# Fitting a nanobody to a bifunctional nuclease family protein

How can a binder cover greasy side chains while satisfying the backbone groups and charges beside them? That is the problem at this site on a bifunctional nuclease family protein from an Elusimicrobiota bacterium, where strands meet helices. All structures and verdicts here come from computation, not from measurements of affinity.

Target, possibly a single domain: MAVETRIYSLANVGGQAVLVLEEVNGPRLLPVWIGLYEGGSIGMALAGQKFPRPLTHDLLLDALEKLGATLDKVVITELKDSTFFAEVHLARPVGPLVLDARPSDSIALAVRRNRPIFVAEAVFEACPPLLKPISDEEVEDFKKKLDTMTPEDFFRDLKKKGDAPGDSGSDAP

Starting nanobody: QVQLQESGGGLVQPGGSLRLSCAASGTYIGVIDVGWYRQAPGKERELVASIFSLGGKKYAESVEGRFTISRDNVKNTLYLQMNSLKPEDTAMYYCRDEFSESWGQGTQVTVSS

Here is the predicted structure of the unmutated complex.
Amino acid sequence: MAVETRIYSLANVGGQAVLVLEEVNGPRLLPVWIGLYEGGSIGMALAGQKFPRPLTHDLLLDALEKLGATLDKVVITELKDSTFFAEVHLARPVGPLVLDARPSDSIALAVRRNRPIFVAEAVFEACPPLLKPISDEEVEDFKKKLDTMTPEDFFRDLKKKGDAPGDSGSDAP
Amino acid sequence: QVQLQESGGGLVQPGGSLRLSCAASGTYIGVIDVGWYRQAPGKERELVASIFSLGGKKYAESVEGRFTISRDNVKNTLYLQMNSLKPEDTAMYYCRDEFSESWGQGTQVTVSS
């Protein structure tokens, strides 16, 4: 089971982008650490920015469409070893096609075509709970948490069961 | 690339009002933190007001109660309403996209008797 989400916030924390998704019909949030360039690509798409030359995400969509595939949806499917996995779901006359993708790239594509972004229920259940702040005080507290939170801090409880060291420095999507 | 274009500055008498605008492109102000800063001659650039993507606003103590920051997500434009202006408010005013850390070119506000 997957739930529809939308982009809630895009923050730059210490030179790293944190993309926060919110449930469309619920209170849950999902932070996804991504590259600054991919964050910029998402921001440009949200603003409807057009350029004389296609950017990489624009070029990819154009190529897929010229080959007869259209974007249906994107899904963040799994959290494994502090890494989010995503799928790009394409429709074709000869049958559907699913691509493995980083969440950042999948979301950049979805925004460009106004397609839904889903998060599997299992992904939310595997993460520490994070809820949309309502009061001004809750907003301030949430902001402090984001400003100081690292991927390692967020996923700490998930790593306490493994034999491997809890090193999250390489987990950026 | 992010582009920020400020407008609305000018010369005004003490006690007067101005409304600054910052039109954004290449970024969407509805999901990022954005702010107004100012720089007087010979001084460092300082924060005037911020809007956070989560909702909520912050003002420098020197302008609280007189200035109001706001945004129009449809027009992708940030505003600063400045009331009860003082000579101390004279500065070049800049908007900033806190995600990309990009600055606008600035708009001059001069408050003189």

Numbering is sequential along each chain rather than by an antibody scheme. Each design mutates the best design so far, initially the starting nanobody, and is compared with it.

## Y to D at position 28, S to L at 53, F to I at 99

Problem: Binder Y28 rests against target L46 and A47, and binder S53 hydrogen-bonds to target S9. Binder F99 nestles among target L10, A11, N12, A17, L36 and G39. Can aspartate, leucine and isoleucine take over?

Solution: The modelled interface deteriorates sharply, leaving no reliable pose. Placing a charge against nonpolar residues may contribute.

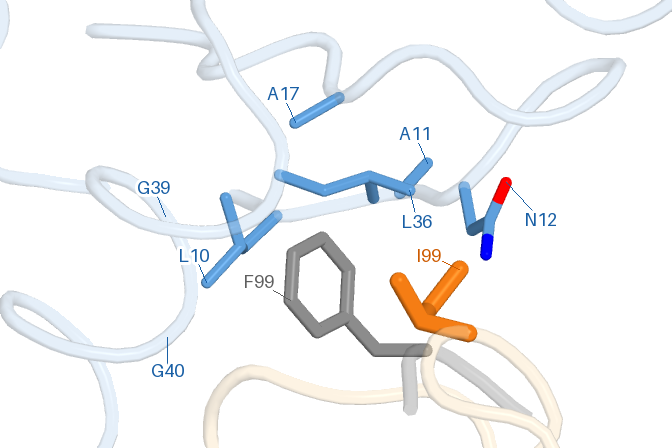
F to I at position 99, overlaid on the earlier pose near target L10 and L36, with the old side chain gray, the new orange and target residues blue. Throughout, dashed lines are the polar contacts of just the one model drawn; the text goes by what most predictions agree on, which may be fewer bonds.

## Y to I at position 28, E to N at 98, F to Y at 99

Problem: Binder Y28 covers target L46 and A47, and binder E98 grazes target N12. Binder F99 fills the pocket by target L10 and L36. What follows from changing all three?

Solution: The modelled interaction gets much weaker. With the pose uncertain, no single mutation can be blamed.

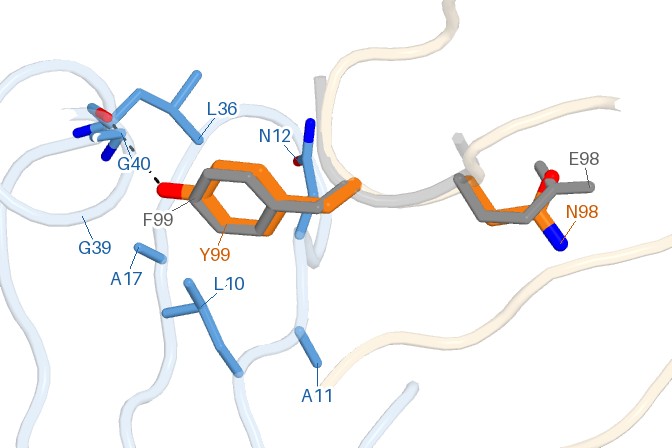
F to Y at position 99 and E to N at 98, with target N12 and L36.

## G to L at position 26, Y to L at 28, F to T at 99

Problem: Binder G26 hydrogen-bonds through its backbone to target Q49, while the binder's two rings meet target L46 and the pocket. Do branched side chains suit these places?

Solution: A large deterioration leaves the model without a convincing arrangement. Threonine may be too small and polar for the pocket.

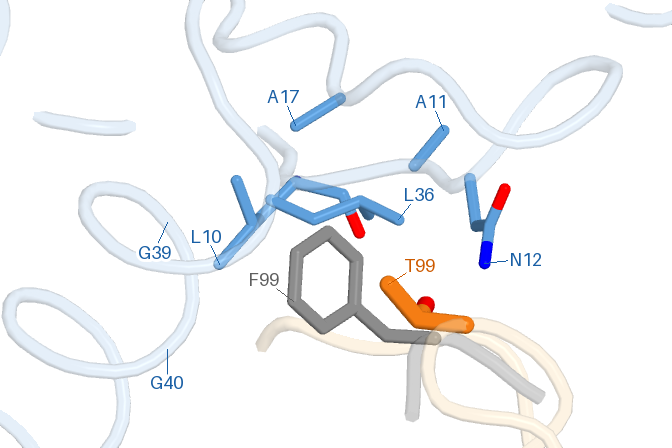
F to T at position 99, overlaid on the earlier pose near target L10 and L36.

## V to L at position 31, S to F at 53

Problem: Binder V31 touches target I7 and L46 and pairs its backbone with target L10. Binder S53 bonds to target S9. What does extra bulk do?

Solution: The modelled interface deteriorates badly, and its geometry becomes uncertain. Crowding against the target strand is one possibility.

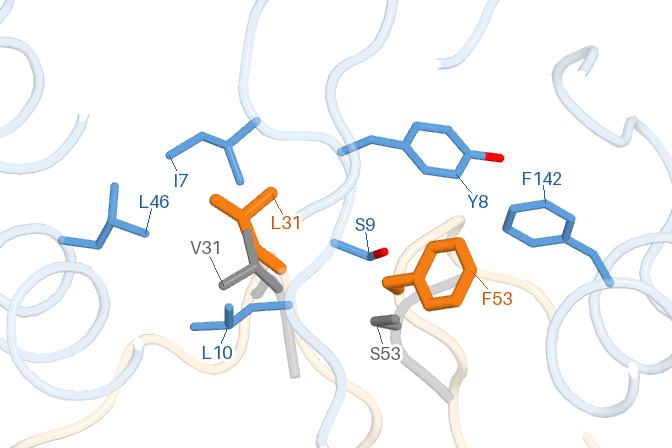
V to L at position 31 and S to F at 53, with target I7, S9 and L46.

## Y to A at position 28, V to W at 31, F to K at 99

Problem: Binder Y28 and V31 share target L46, and binder F99 occupies the pocket. How does redistributing bulk and adding a charge turn out?

Solution: The modelled interaction is far weaker, with no dependable pose. Burying lysine could be costly, as could squeezing in tryptophan.

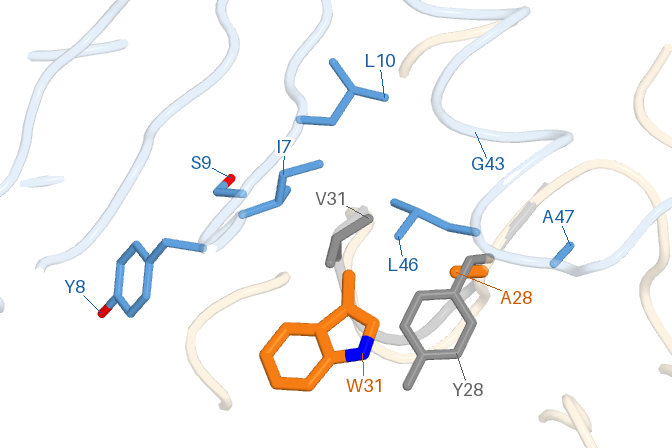
V to W at position 31 and Y to A at 28, overlaid on the earlier pose near target I7 and L46.

## S to G at position 53

Problem: Binder S53 hydrogen-bonds to target S9. What happens without its side chain?

Solution: The modelled interface improves, making this the best design so far. Binder G53 only brushes target Y8 and S9, but binder F52 gains contact with target V139. Glycine's small size and flexibility may let CDR2 settle better, outweighing the lost bond.

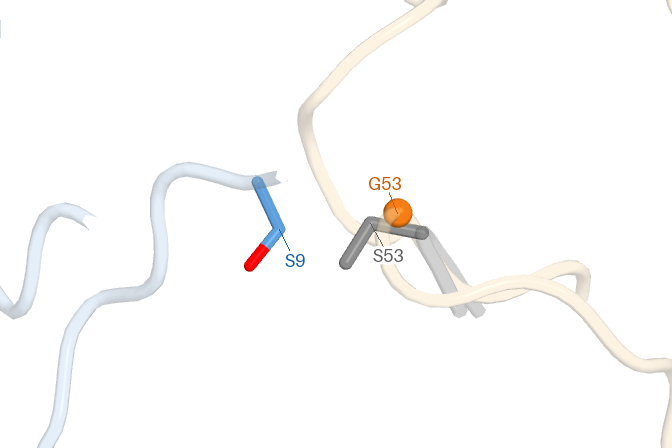
S to G at position 53, with target S9.

## L to F at position 54, G to Y at 55, K to F at 58

Problem: Binder L54 lies against target Y8, S9 and F142, its backbone bonding to Y8. Binder G55 and K58 skim target V139 and E140, respectively. How do three rings fare?

Solution: The modelled interaction weakens greatly, and no trustworthy pose emerges. The loop may lack room for them.

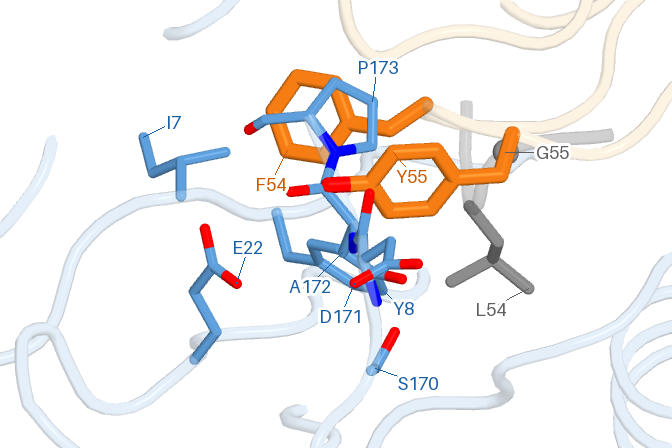
L to F at position 54 and G to Y at 55, overlaid on the earlier pose near target I7 and Y8.

## L to Y at position 54, G to Y at 56, F to I at 99

Problem: Binder L54 meets target Y8 and F142, binder G56 grazes target D136, and binder F99 sits in the pocket. What if CDR2 gains rings while CDR3 loses one?

Solution: The modelled interface is much worse, and the binder's placement is unresolved. Either crowding or an underfilled pocket could explain it.

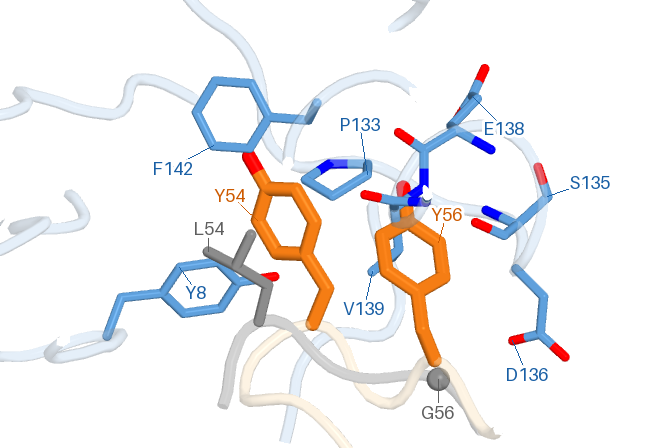
L to Y at position 54 and G to Y at 56, overlaid on the earlier pose near target Y8, D136 and F142.

## T to I at position 27, I to F at 32

Problem: Binder T27 lightly touches target G43 and A47, and binder I32 leans on target L10. What does more nonpolar surface bring?

Solution: The modelled interaction gets much weaker. Binder I27 stays peripheral and F32 adds target G43, but binder F52 loses target V139. The added bulk may shift the nanobody.

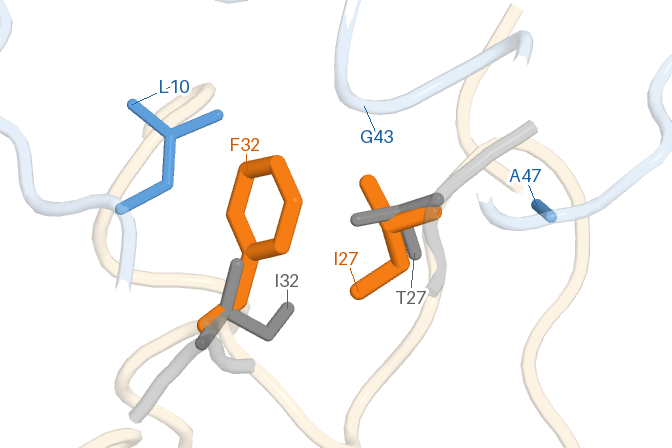
I to F at position 32 and T to I at 27, with target L10, G43 and A47.

## D to W at position 33, G to M at 53, G to Q at 55

Problem: Binder D33 forms a salt bridge with target K143. The binder's two glycines skim target Y8, S9 and V139. Are larger, neutral residues a good exchange?

Solution: The modelled interface deteriorates steeply, yielding no credible pose. Losing the charge pair and filling both glycine positions are plausible causes.

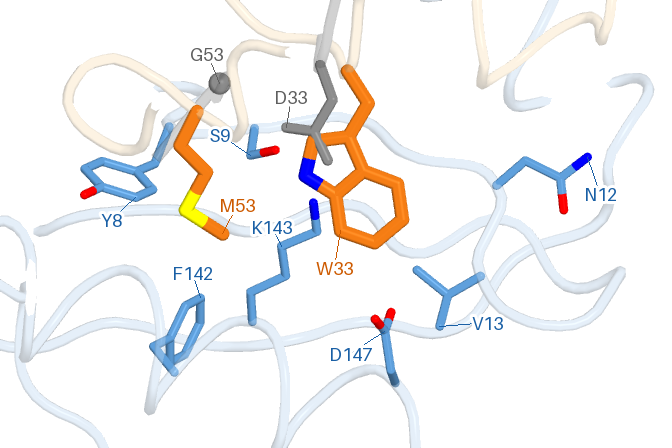
D to W at position 33 and G to M at 53, with target Y8, S9 and K143.

## G to V at position 56, F to M at 99

Problem: Binder G56 lies at the edge of target D136, and binder F99 fills the pocket. Will valine and methionine serve?

Solution: The modelled interaction is far weaker and the pose unsettled. Flexible methionine may replace a flat ring poorly, though valine could also strain CDR2.

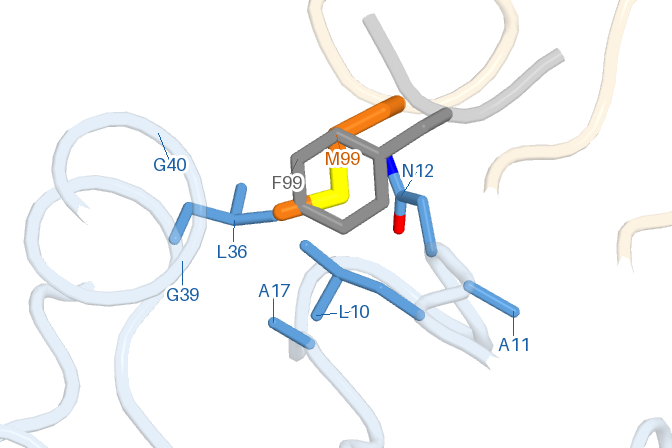
F to M at position 99, with target L10, A17 and L36.

## G to S at position 55

Problem: Binder G55 makes only glancing contact with target V139. Does a small side chain matter here?

Solution: The modelled interface deteriorates. Binder S55 finds no lasting partner, and neighboring L54 loses its backbone bond to target Y8 and its packing on target S9 and F142. Binder D33 also nears the like-charged target D147. Glycine probably permits a loop shape that positions its neighbor.

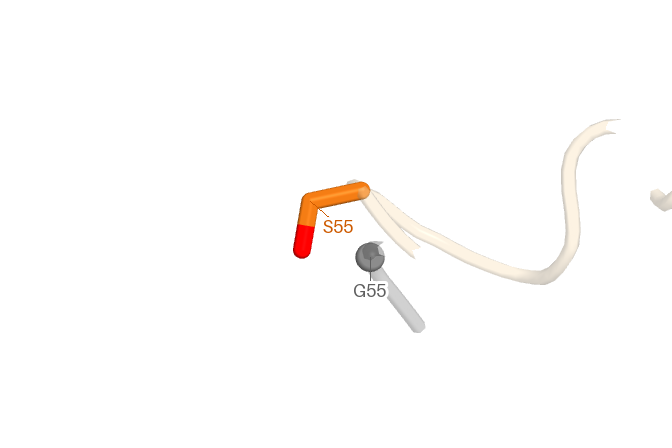
G to S at position 55, with no target residue close enough to draw.

## V to A at position 34, F to Y at 99

Problem: Binder V34 has no persistent target contact. Binder F99 occupies the pocket, its backbone bonding to target N12. What comes of trimming one and giving the other a hydroxyl?

Solution: The modelled interaction gets stronger, and both mutations carry forward. Binder Y99 keeps the pocket contacts and adds hydrogen bonds to the backbone of target L36 and G40, although binder F52 loses target V139. Those bonds may help, or binder A34, still away from the target, may act indirectly.

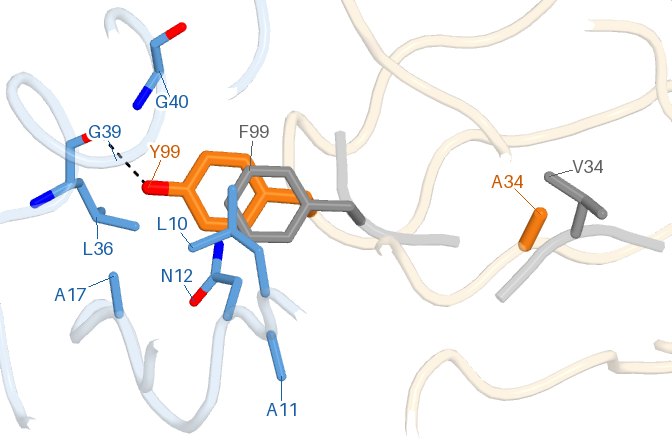
F to Y at position 99 and V to A at 34, with target N12, L36 and G40.

## Y to F at position 28, I to M at 32

Problem: Binder Y28 covers target L46 and A47, and binder I32 meets target L10. Are similar residues interchangeable here?

Solution: The modelled interface deteriorates. Both replacements keep the same partners, so the contacts do not explain the loss.

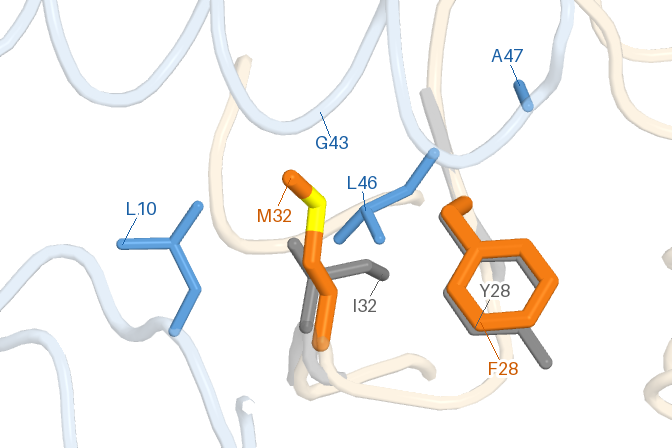
Y to F at position 28 and I to M at 32, with target L10, L46 and A47.

## Y to R at position 28, L to M at 54, G to R at 56

Problem: Binder Y28 rests on target L46 and A47. Binder L54 contacts target Y8, S9, V20 and F142, and binder G56 brushes target V139. How do long, flexible side chains behave?

Solution: The modelled interaction weakens drastically, without a reliable arrangement. Arginine's charge may suit these nonpolar neighbors poorly.

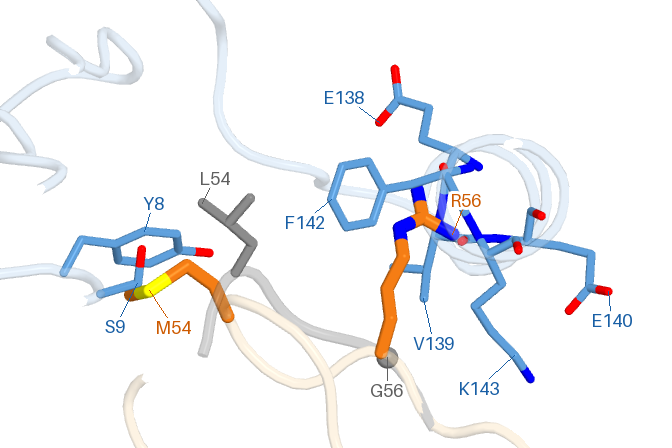
L to M at position 54 and G to R at 56, overlaid on the earlier pose near target Y8, V139 and F142.

## I to V at position 32

Problem: Binder I32 presses against target L10. What does removing one carbon do?

Solution: The modelled interface is essentially unchanged, and isoleucine stays. Valine still reaches target L10, suggesting that the extra carbon contributes little.

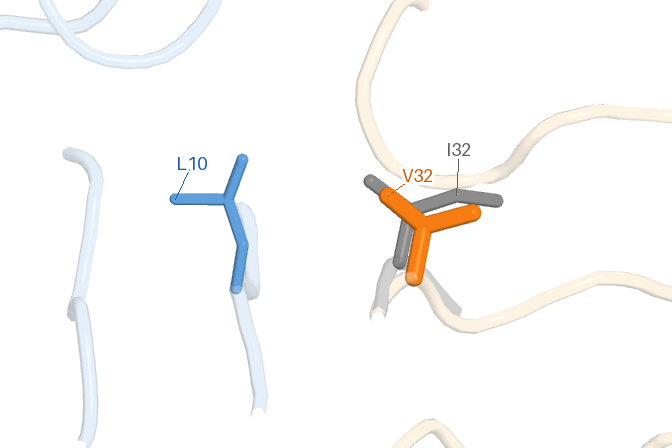
I to V at position 32, with target L10.

## Y to N at position 28, V to L at 31, Y to F at 99

Problem: Binder Y28 covers target L46 and A47, and binder V31 meets target I7, S9, L10 and L46. Binder Y99 bonds to the backbone of target L36 and G40. How does this combination compare?

Solution: The modelled interface deteriorates severely. Binder N28 gains a bond to target L46's backbone, L31 keeps its partners, and F99 stays in the pocket without the hydroxyl bonds. Binder K58 even gains a salt bridge with target E140. Poorer fit at 28 or 31 is possible, but the contacts leave the cause unclear.

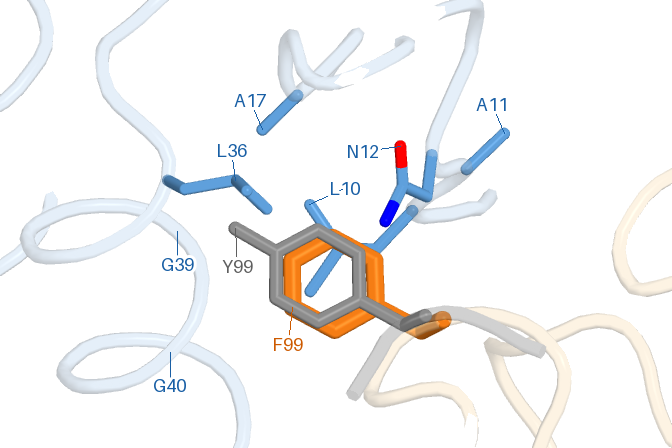
Y to F at position 99, with target L10, L36 and G40.

## F to W at position 52, L to I at 54, Y to F at 99

Problem: Binder F52 now lacks a stable partner, and binder L54 contacts target Y8, S9, V20 and F142. Binder Y99 bonds to the pocket's backbone. What results from reshaping CDR2 and removing that hydroxyl?

Solution: The modelled interaction gets stronger, and all three mutations are kept. Binder W52 spreads over target V139, E140 and K143. Binder I54 retains the backbone bond to target Y8 and packs against Y8, V139, F142 and K143. Broader coverage of this helix may outweigh the lost hydroxyl bonds and binder D33's approach to target D147, though no mutation is isolated.

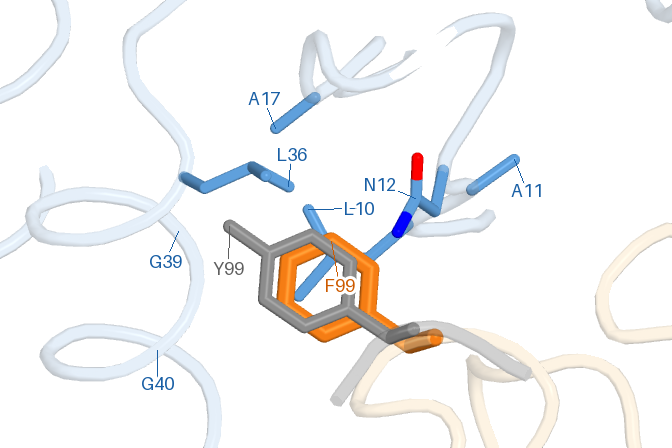
Y to F at position 99, with target L10, N12 and L36.

## What this target wants

That last design is the overall best, with a confidently modelled interface far better than the starting one. It carries V to A at position 34, F to W at 52, S to G at 53 and L to I at 54.

Final nanobody: QVQLQESGGGLVQPGGSLRLSCAASGTYIGVIDAGWYRQAPGKERELVASIWGIGGKKYAESVEGRFTISRDNVKNTLYLQMNSLKPEDTAMYYCRDEFSESWGQGTQVTVSS

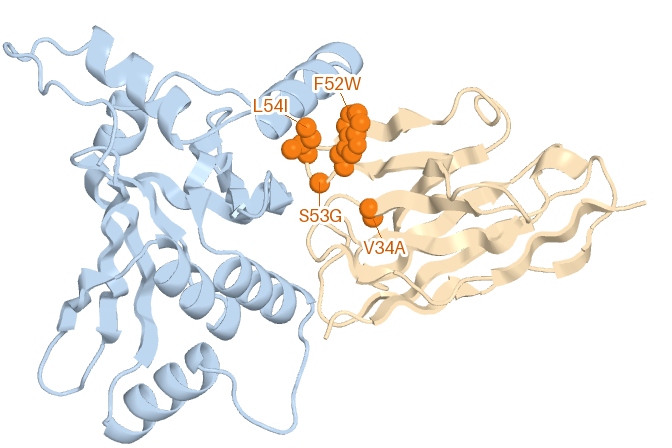
The final complex, with the target pale blue, the binder pale orange and side chains that differ from the start as orange spheres.

The predictions favor a binder that hydrogen-bonds through its backbone at positions 26, 31, 54 and 99 to target Q49, L10, Y8 and N12, respectively. Around these anchors they favor tyrosine at 28 over target L46 and A47, valine at 31, isoleucine or valine at 32, and phenylalanine or tyrosine in the pocket at 99. Against the target helix bearing V139 and K143, the preferred design places tryptophan at 52 and isoleucine at 54, with aspartate at 33 pairing with K143.

They also favor glycine at binder positions 53 and 55, where even serine does worse. Non-aromatic residues at 28 or 99, larger ones at 31 and added bulk at 53, 55 or 56 look best avoided, although that evidence comes entirely from combined mutations.